# A helical minibinder for a DUF2226 protein

The binder covers a largely hydrophobic patch, edged with charged side chains, on a DUF2226 domain-containing protein from Euryarchaeota. Every structure and outcome here is a computed prediction, and nothing has been measured.

Target sequence: MLLLKNKPLVQNLKSNYVRIEELILEMKEKKLTGFIEVKLKNSKDVLLYNSGKVVKVLRIDHDVHITDKNSVVFDLVRVGAVFSVYEMKENFVKMILFSIENEPMYKNLTTEFIDIRKLMKKLQKDEFNGVIHVYSSDCEGGILMESGLPSESVYVEKDIIEEGAEALENIVRESERRIANVDVFTDKKKK

Starting binder, 65 residues: MSRAFLRVQIRIAREFLDLVEEEMENGPGSEGGERGRRYRRLYDILEEILVRLLAELIDDDDDDQ

On the target, one helical stretch supplies I20, E21, I24, L25 and K28, and another supplies K69, N70, V73, F74 and V77. Strand residue V54 and loop residues R78 and V79 lie nearby. The binder lays its second helix across this surface, while its first helix reaches target E21, E22 and L25.

Mutations always refer to the binder. Each mutant is made from, and compared with, the running best, which at first is the starting design.

## 1. I10N, V51F, D60E

Would I10N, V51F and D60E together improve, impair or maintain binding?

They are predicted to impair it severely. Beforehand, binder I10 rests on target E21, binder V51 nestles among target N70, V73, F74 and V77, and binder D60 makes a backbone hydrogen bond to target K28. The mutant cannot be placed reliably, so its contacts are unknown. Phenylalanine may be too bulky for the valine's spot, though the other mutations could share the blame. The starting design stays.

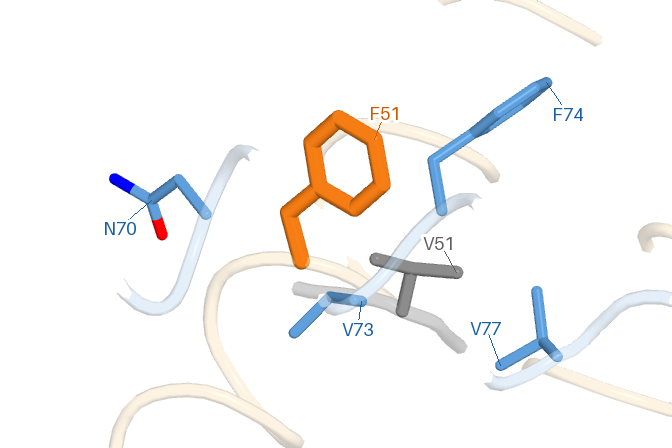
V51F beside target N70, V73, F74 and V77, with the old side chain gray, the new one orange and the target's residues blue. Only one of the repeated predictions is pictured each time, with dashes for its possible hydrogen bonds; some don't hold up in repeat predictions, and the text doesn't count them.

## 2. E47L, D60M

Is binding impaired by E47L and D60M?

No, the model has it enhanced. In the second helix, binder E47 gives up a salt bridge with target R78, and the new leucine lies against target F74 and V77. Covering these hydrophobic side chains may be worth more than the ion pair. In the tail, binder M60 keeps the hydrogen bond to target K28, which needs only backbone. A like-charge approach between binder R3 and target K28 also disappears. Neither mutation can be credited alone, and both enter the running best.

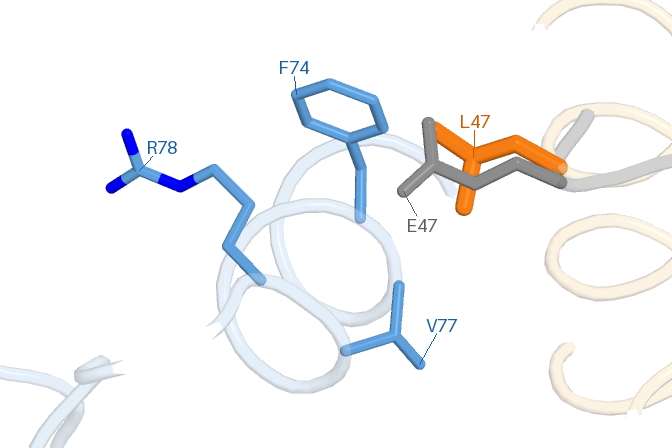
E47L with target F74, V77 and R78.

## 3. R3T, L47Y, I58T

Do R3T, L47Y and I58T reduce the binder's affinity for the target?

Yes, predicted affinity falls sharply. In the running best, binder R3 leans on target L25 and binder L47 on target F74 and V77. Binder I58 sits among target I24, V54 and K69, with a backbone hydrogen bond to K28. No dependable complex emerges for the mutant. Threonine is smaller and more polar than isoleucine, and tyrosine is bulkier than leucine, so either could spoil a hydrophobic fit. None is kept.

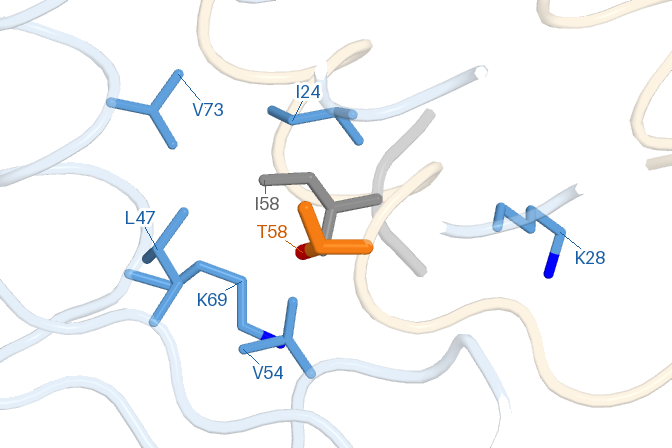
I58T among target I24, K28, L47, V54, K69 and V73.

## 4. A55V

In what direction, if any, would A55V move binding?

Upward, by the prediction. In the second helix, binder A55 touches only target K69, whereas valine also reaches N70 and V73. The larger side chain probably fills spare room against the target helix. A salt bridge also appears between binder D62 and target K31. As the sole mutation, A55V earns the credit and is carried forward.

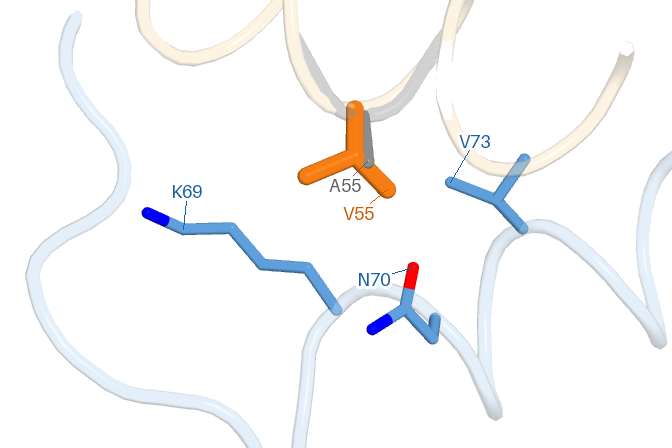
A55V against target K69, N70 and V73.

## 5. R11I, L57I, Q65E

Is it true that R11I, L57I and Q65E would leave binding unaffected?

No, modelled binding drops. Binder positions 11 and 65 make no lasting target contact before or after. Binder L57, late in the second helix, spans target E21, I24 and L25 and bonds to K28 through its backbone, but isoleucine retains only L25. Binder L54 also loses target I20, and binder I58 loses its hydrogen bond to K28. Isoleucine branches closer to the backbone than leucine, which may unsettle this end of the helix. The mutant is set aside.

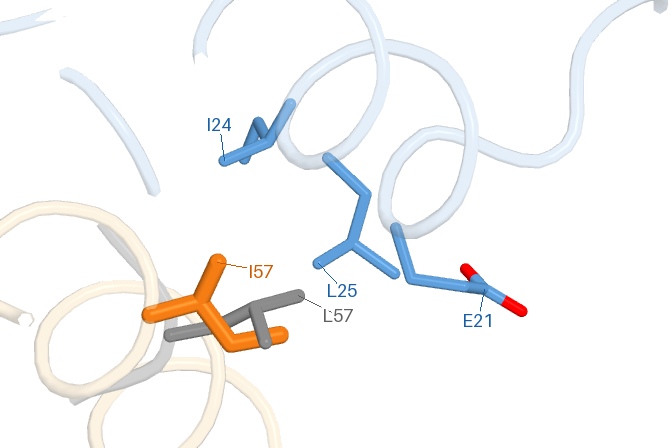
L57I near target E21, I24 and L25.

## 6. R3L, V51A

In short, what is the expected effect of R3L and V51A?

They are expected to diminish binding. Binder position 3, early in the first helix, touches target L25 as either residue. Alanine at binder position 51 keeps target V73 and F74 but lets go of N70, and binder L57 loses its backbone hydrogen bond to target K28. These losses may explain the decline, but the two mutations cannot be separated. The running best is unchanged.

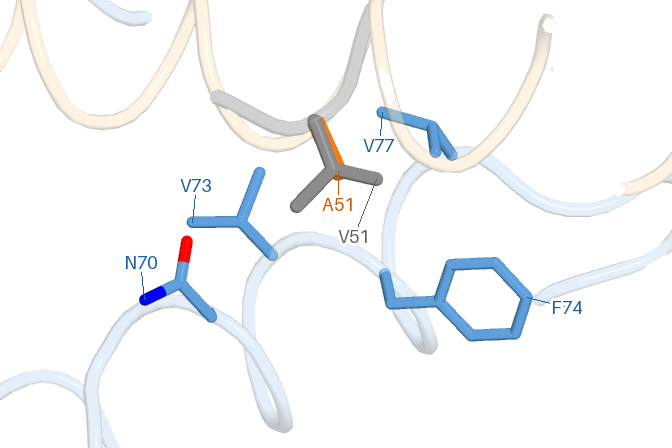
V51A facing target N70, V73, F74 and V77.

## 7. E15R, E21Y, V51A

Are E15R, E21Y and V51A likely to improve, impair or maintain binding?

They are predicted to improve it. Binder position 15 stays clear of the target. The binder's own E21, in the first helix, has no stable contact, but tyrosine there reaches target V79, plausibly extending the hydrophobic interface. Binder A51 again keeps target V73 and F74 without N70. Since V51A appears in both a weaker and a stronger mutant, alanine seems tolerated, without being shown to help. All three are carried forward.

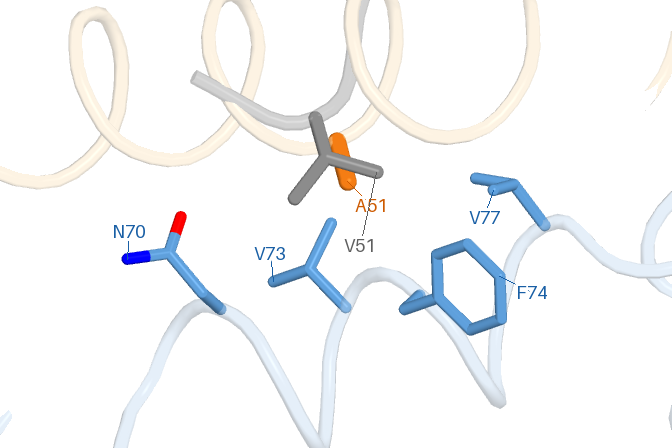
V51A with target N70, V73, F74 and V77 around it.

## 8. I10N, L17F, Y43F, D59G

Is binding impaired by I10N, L17F, Y43F and D59G?

Yes, heavily, according to the model. Beforehand, binder I10 meets target E21, binder L17 has no regular partner, binder Y43 grazes target R78 and V79, and binder D59 forms a salt bridge with target K69. The mutant has no trustworthy pose. Glycine removes that charge and may fray the second helix. I10N has also appeared in an earlier large loss, though never alone. All four are dropped.

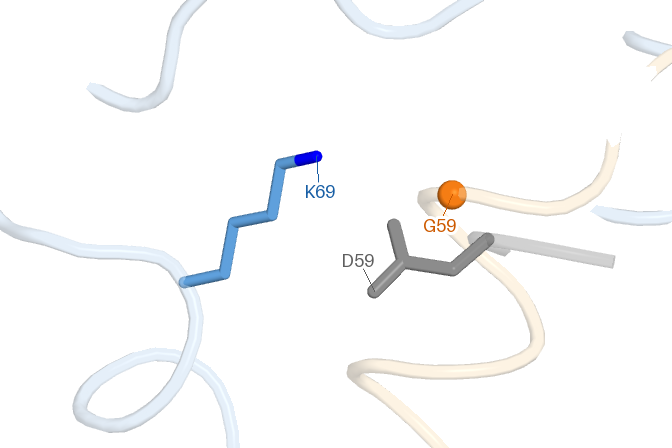
D59G next to target K69.

## 9. L57V, I58L

Do L57V and I58L reduce affinity?

Yes, computed affinity decreases steeply. Binder V57 holds only target L25, losing E21 and I24. Binder L58 keeps target I24 and K69 but misses V54, and both positions lose their backbone hydrogen bonds to target K28. Binder R3 and L54 also part from target L25 and I20, respectively.

New contacts, from binder R14 to target E21 and V77 and from binder L50 to target E21, evidently do not compensate. Both replacements are hydrophobic, so shape appears to matter here. Neither is kept.

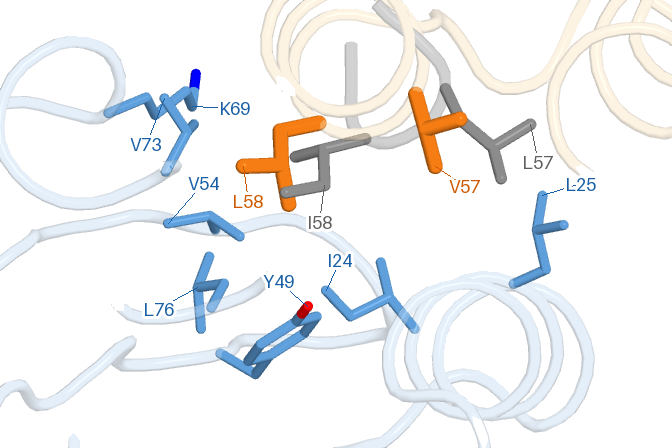
I58L and L57V among target I24, L25, Y49, V54, K69, V73 and L76.

## 10. R7L, R14Q, L46A, E48Q

Which way, if any, would R7L, R14Q, L46A and E48Q move binding?

Upward, in the model. In the first helix, binder L7 gives up arginine's salt bridge with target E22, keeps L25 and adds E21. Binder Q14 loses arginine's faint contacts around target S15, N16, V18 and I20. In the second helix, position 46 stays off the target, while Q48 settles against target F74, which glutamate only brushed. A neutral side chain may be easier to bury against that ring. No single mutation is isolated, and all four join the running best.

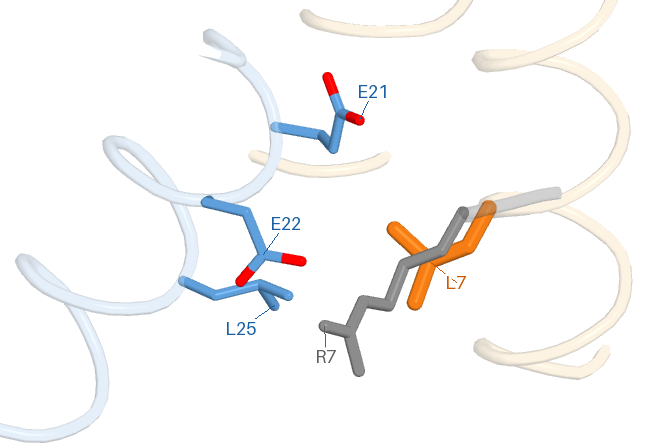
R7L beside target E21, E22 and L25.

## 11. I12A, D62E, D63G

Is it true that I12A, D62E and D63G would leave binding unaffected?

Yes, predicted binding is essentially the same. Binder positions 12 and 63 have no persistent target contact either way. In the tail, binder D62 skims target K28, and glutamate merely skims K28, E29 and K31. A new salt bridge between binder R11 and target E22 brings no evident gain. The running best stands.

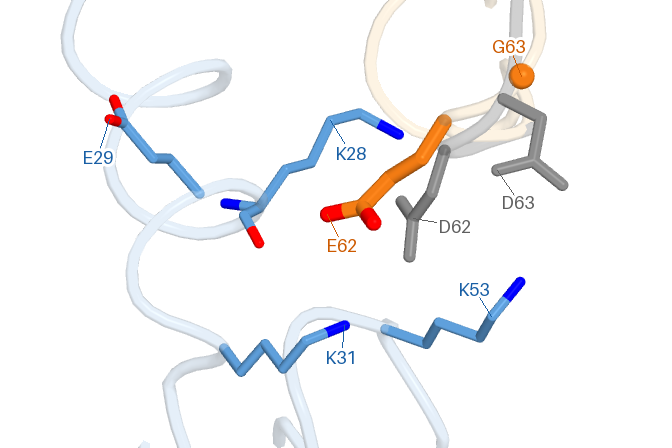
D62E and D63G near target K28, E29, K31 and K53.

## 12. L57V

Briefly, what should be expected of L57V alone?

It is expected to diminish binding. Binder V57 still touches target I24 and L25, but loses E21 and the backbone hydrogen bond to K28. A new hydrogen bond from binder Q14 to target E21 does not make up for it. Valine and isoleucine both branch near the backbone and both shed contacts here, which suggests that the site needs leucine's shape. The steeper loss in mutant 9 hints that I58L adds harm, although the background differs. Leucine stays.

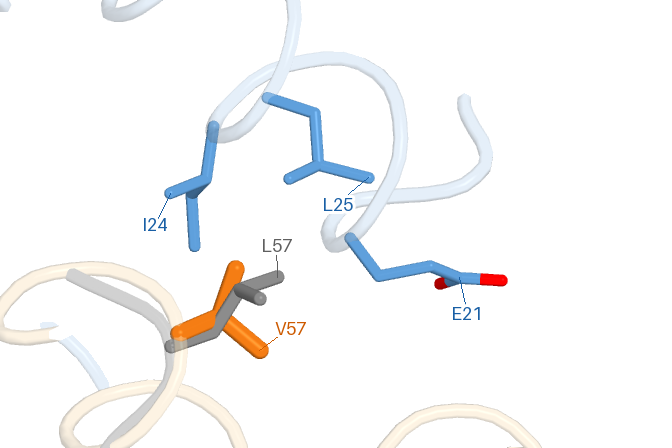
L57V against target E21, I24 and L25.

## 13. L47F, L57R, I58Q

Would L47F, L57R and I58Q improve, impair or maintain binding?

They are predicted to impair it greatly. The binder shifts to another pose. Its residue 47 leaves target F74, V77 and R78 for Y106, L109, I114 and L119. Binder R57 pairs with target E112, and binder Q58 finds no steady partner. Polar replacements for the side chains that covered target I24 probably undermine the original site, so the new contacts belong to a different, poorer arrangement. The mutant is discarded.

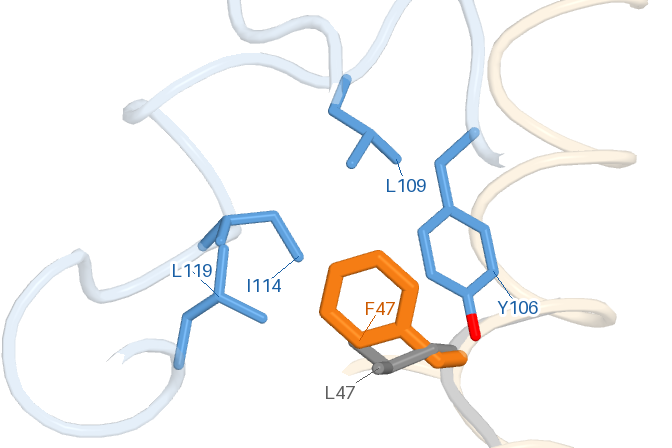
L47F with target Y106, L109, I114 and L119, the old binder laid onto the new pose.

## 14. A4S

Is binding impaired by A4S?

No, it is preserved in the prediction. Binder position 4, near the start of the first helix, does not engage the target as alanine or serine, so the added hydroxyl presumably matters little. The running best keeps alanine.

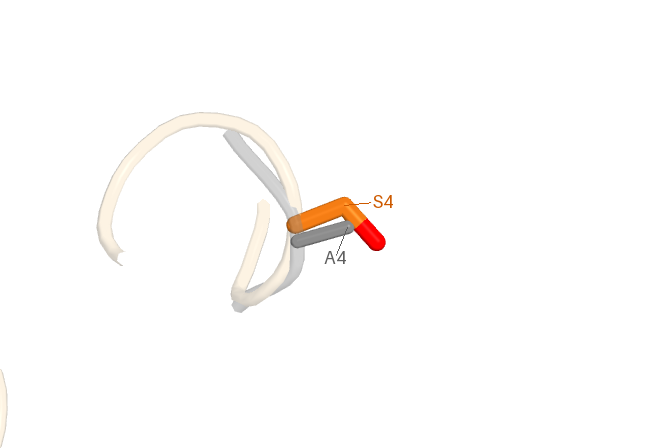
A4S, with no target residue close enough to be drawn.

## 15. L17V, N26A

Do L17V and N26A reduce affinity?

No, modelled affinity seems steady. In the first helix, binder L17 only just reaches target V77, and valine loses that touch. Binder position 26 is off the target throughout. So marginal a contact apparently contributes little. Neither mutation is adopted.

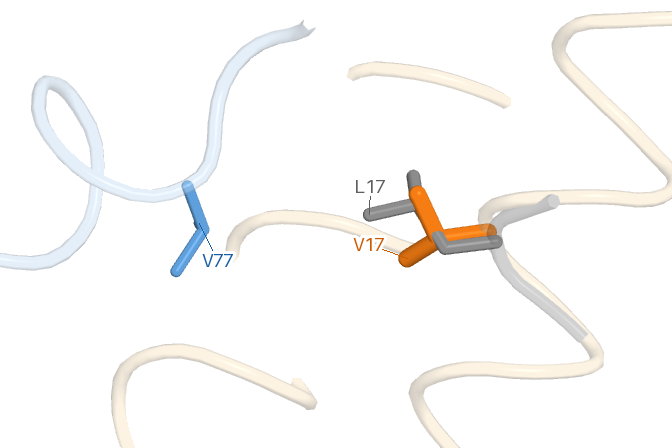
L17V near target V77.

## 16. L7S, L50I, A51Y

In what direction, if any, would L7S, L50I and A51Y move binding?

Far downward, by the prediction. Beforehand, binder L7 covers target E21 and L25, binder L50 meets target V77, and binder A51 faces target V73 and F74. The model cannot settle on a pose for the mutant. As with phenylalanine earlier, a ring at position 51 may crowd the target helix, though serine also strips hydrophobic surface from position 7. None is kept.

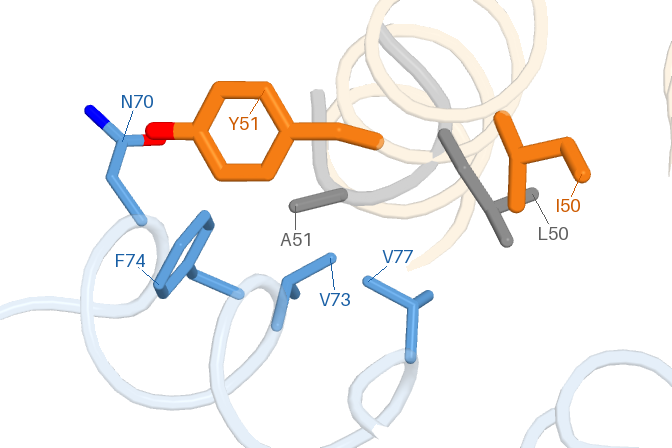
A51Y and L50I beside target N70, V73, F74 and V77.

## What does this target want from a binder?

The best design overall is mutant 10, which has a confidently modelled interface and is predicted to bind far better than the start. It carries R7L, R14Q, E15R, E21Y, L46A, E47L, E48Q, V51A, A55V and D60M.

Final binder: MSRAFLLVQIRIAQRFLDLVYEEMENGPGSEGGERGRRYRRLYDIALQILARLLVELIDMDDDDQ

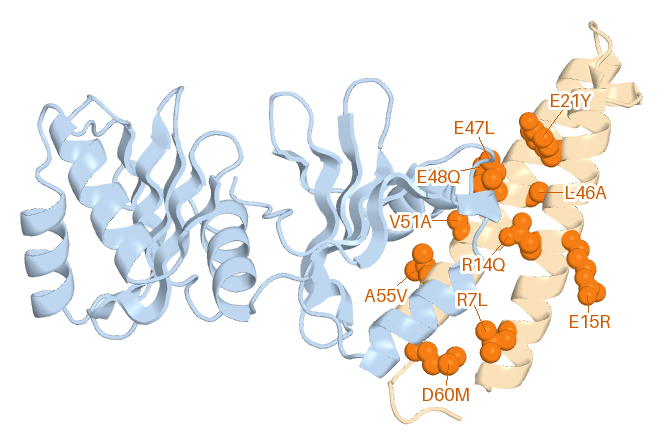
The final complex, with the target pale blue, the binder pale orange and the side chains that differ from the start as orange spheres.

The predictions favor a closely fitted hydrophobic face on the binder's second helix. Binder L54, L57 and I58 surround target I24, and the backbone of binder residues 57, 58 and 60 hydrogen-bonds to target K28. The clearest evidence, from single mutations, supports leucine at 57 and valine at 55, the latter against target K69, N70 and V73.

Evidence from combined mutations favors binder L47, L50 and a neutral Q48 over target F74 and V77, with a small alanine or valine at 51. At the edges, it favors binder L7 and I10 by target E21, binder Y21 and Y43 by target V79, and binder D59 paired with target K69. Salt bridges from binder positions 7 and 47 appear dispensable, and positions 4, 12, 17, 26, 62 and 63 tolerate the modest changes tried.

The predictions argue against valine or isoleucine at binder position 57. Less directly, they also argue against polar residues at 10, 57 or 58, replacing I58 even with leucine, and aromatic rings at 47 or 51.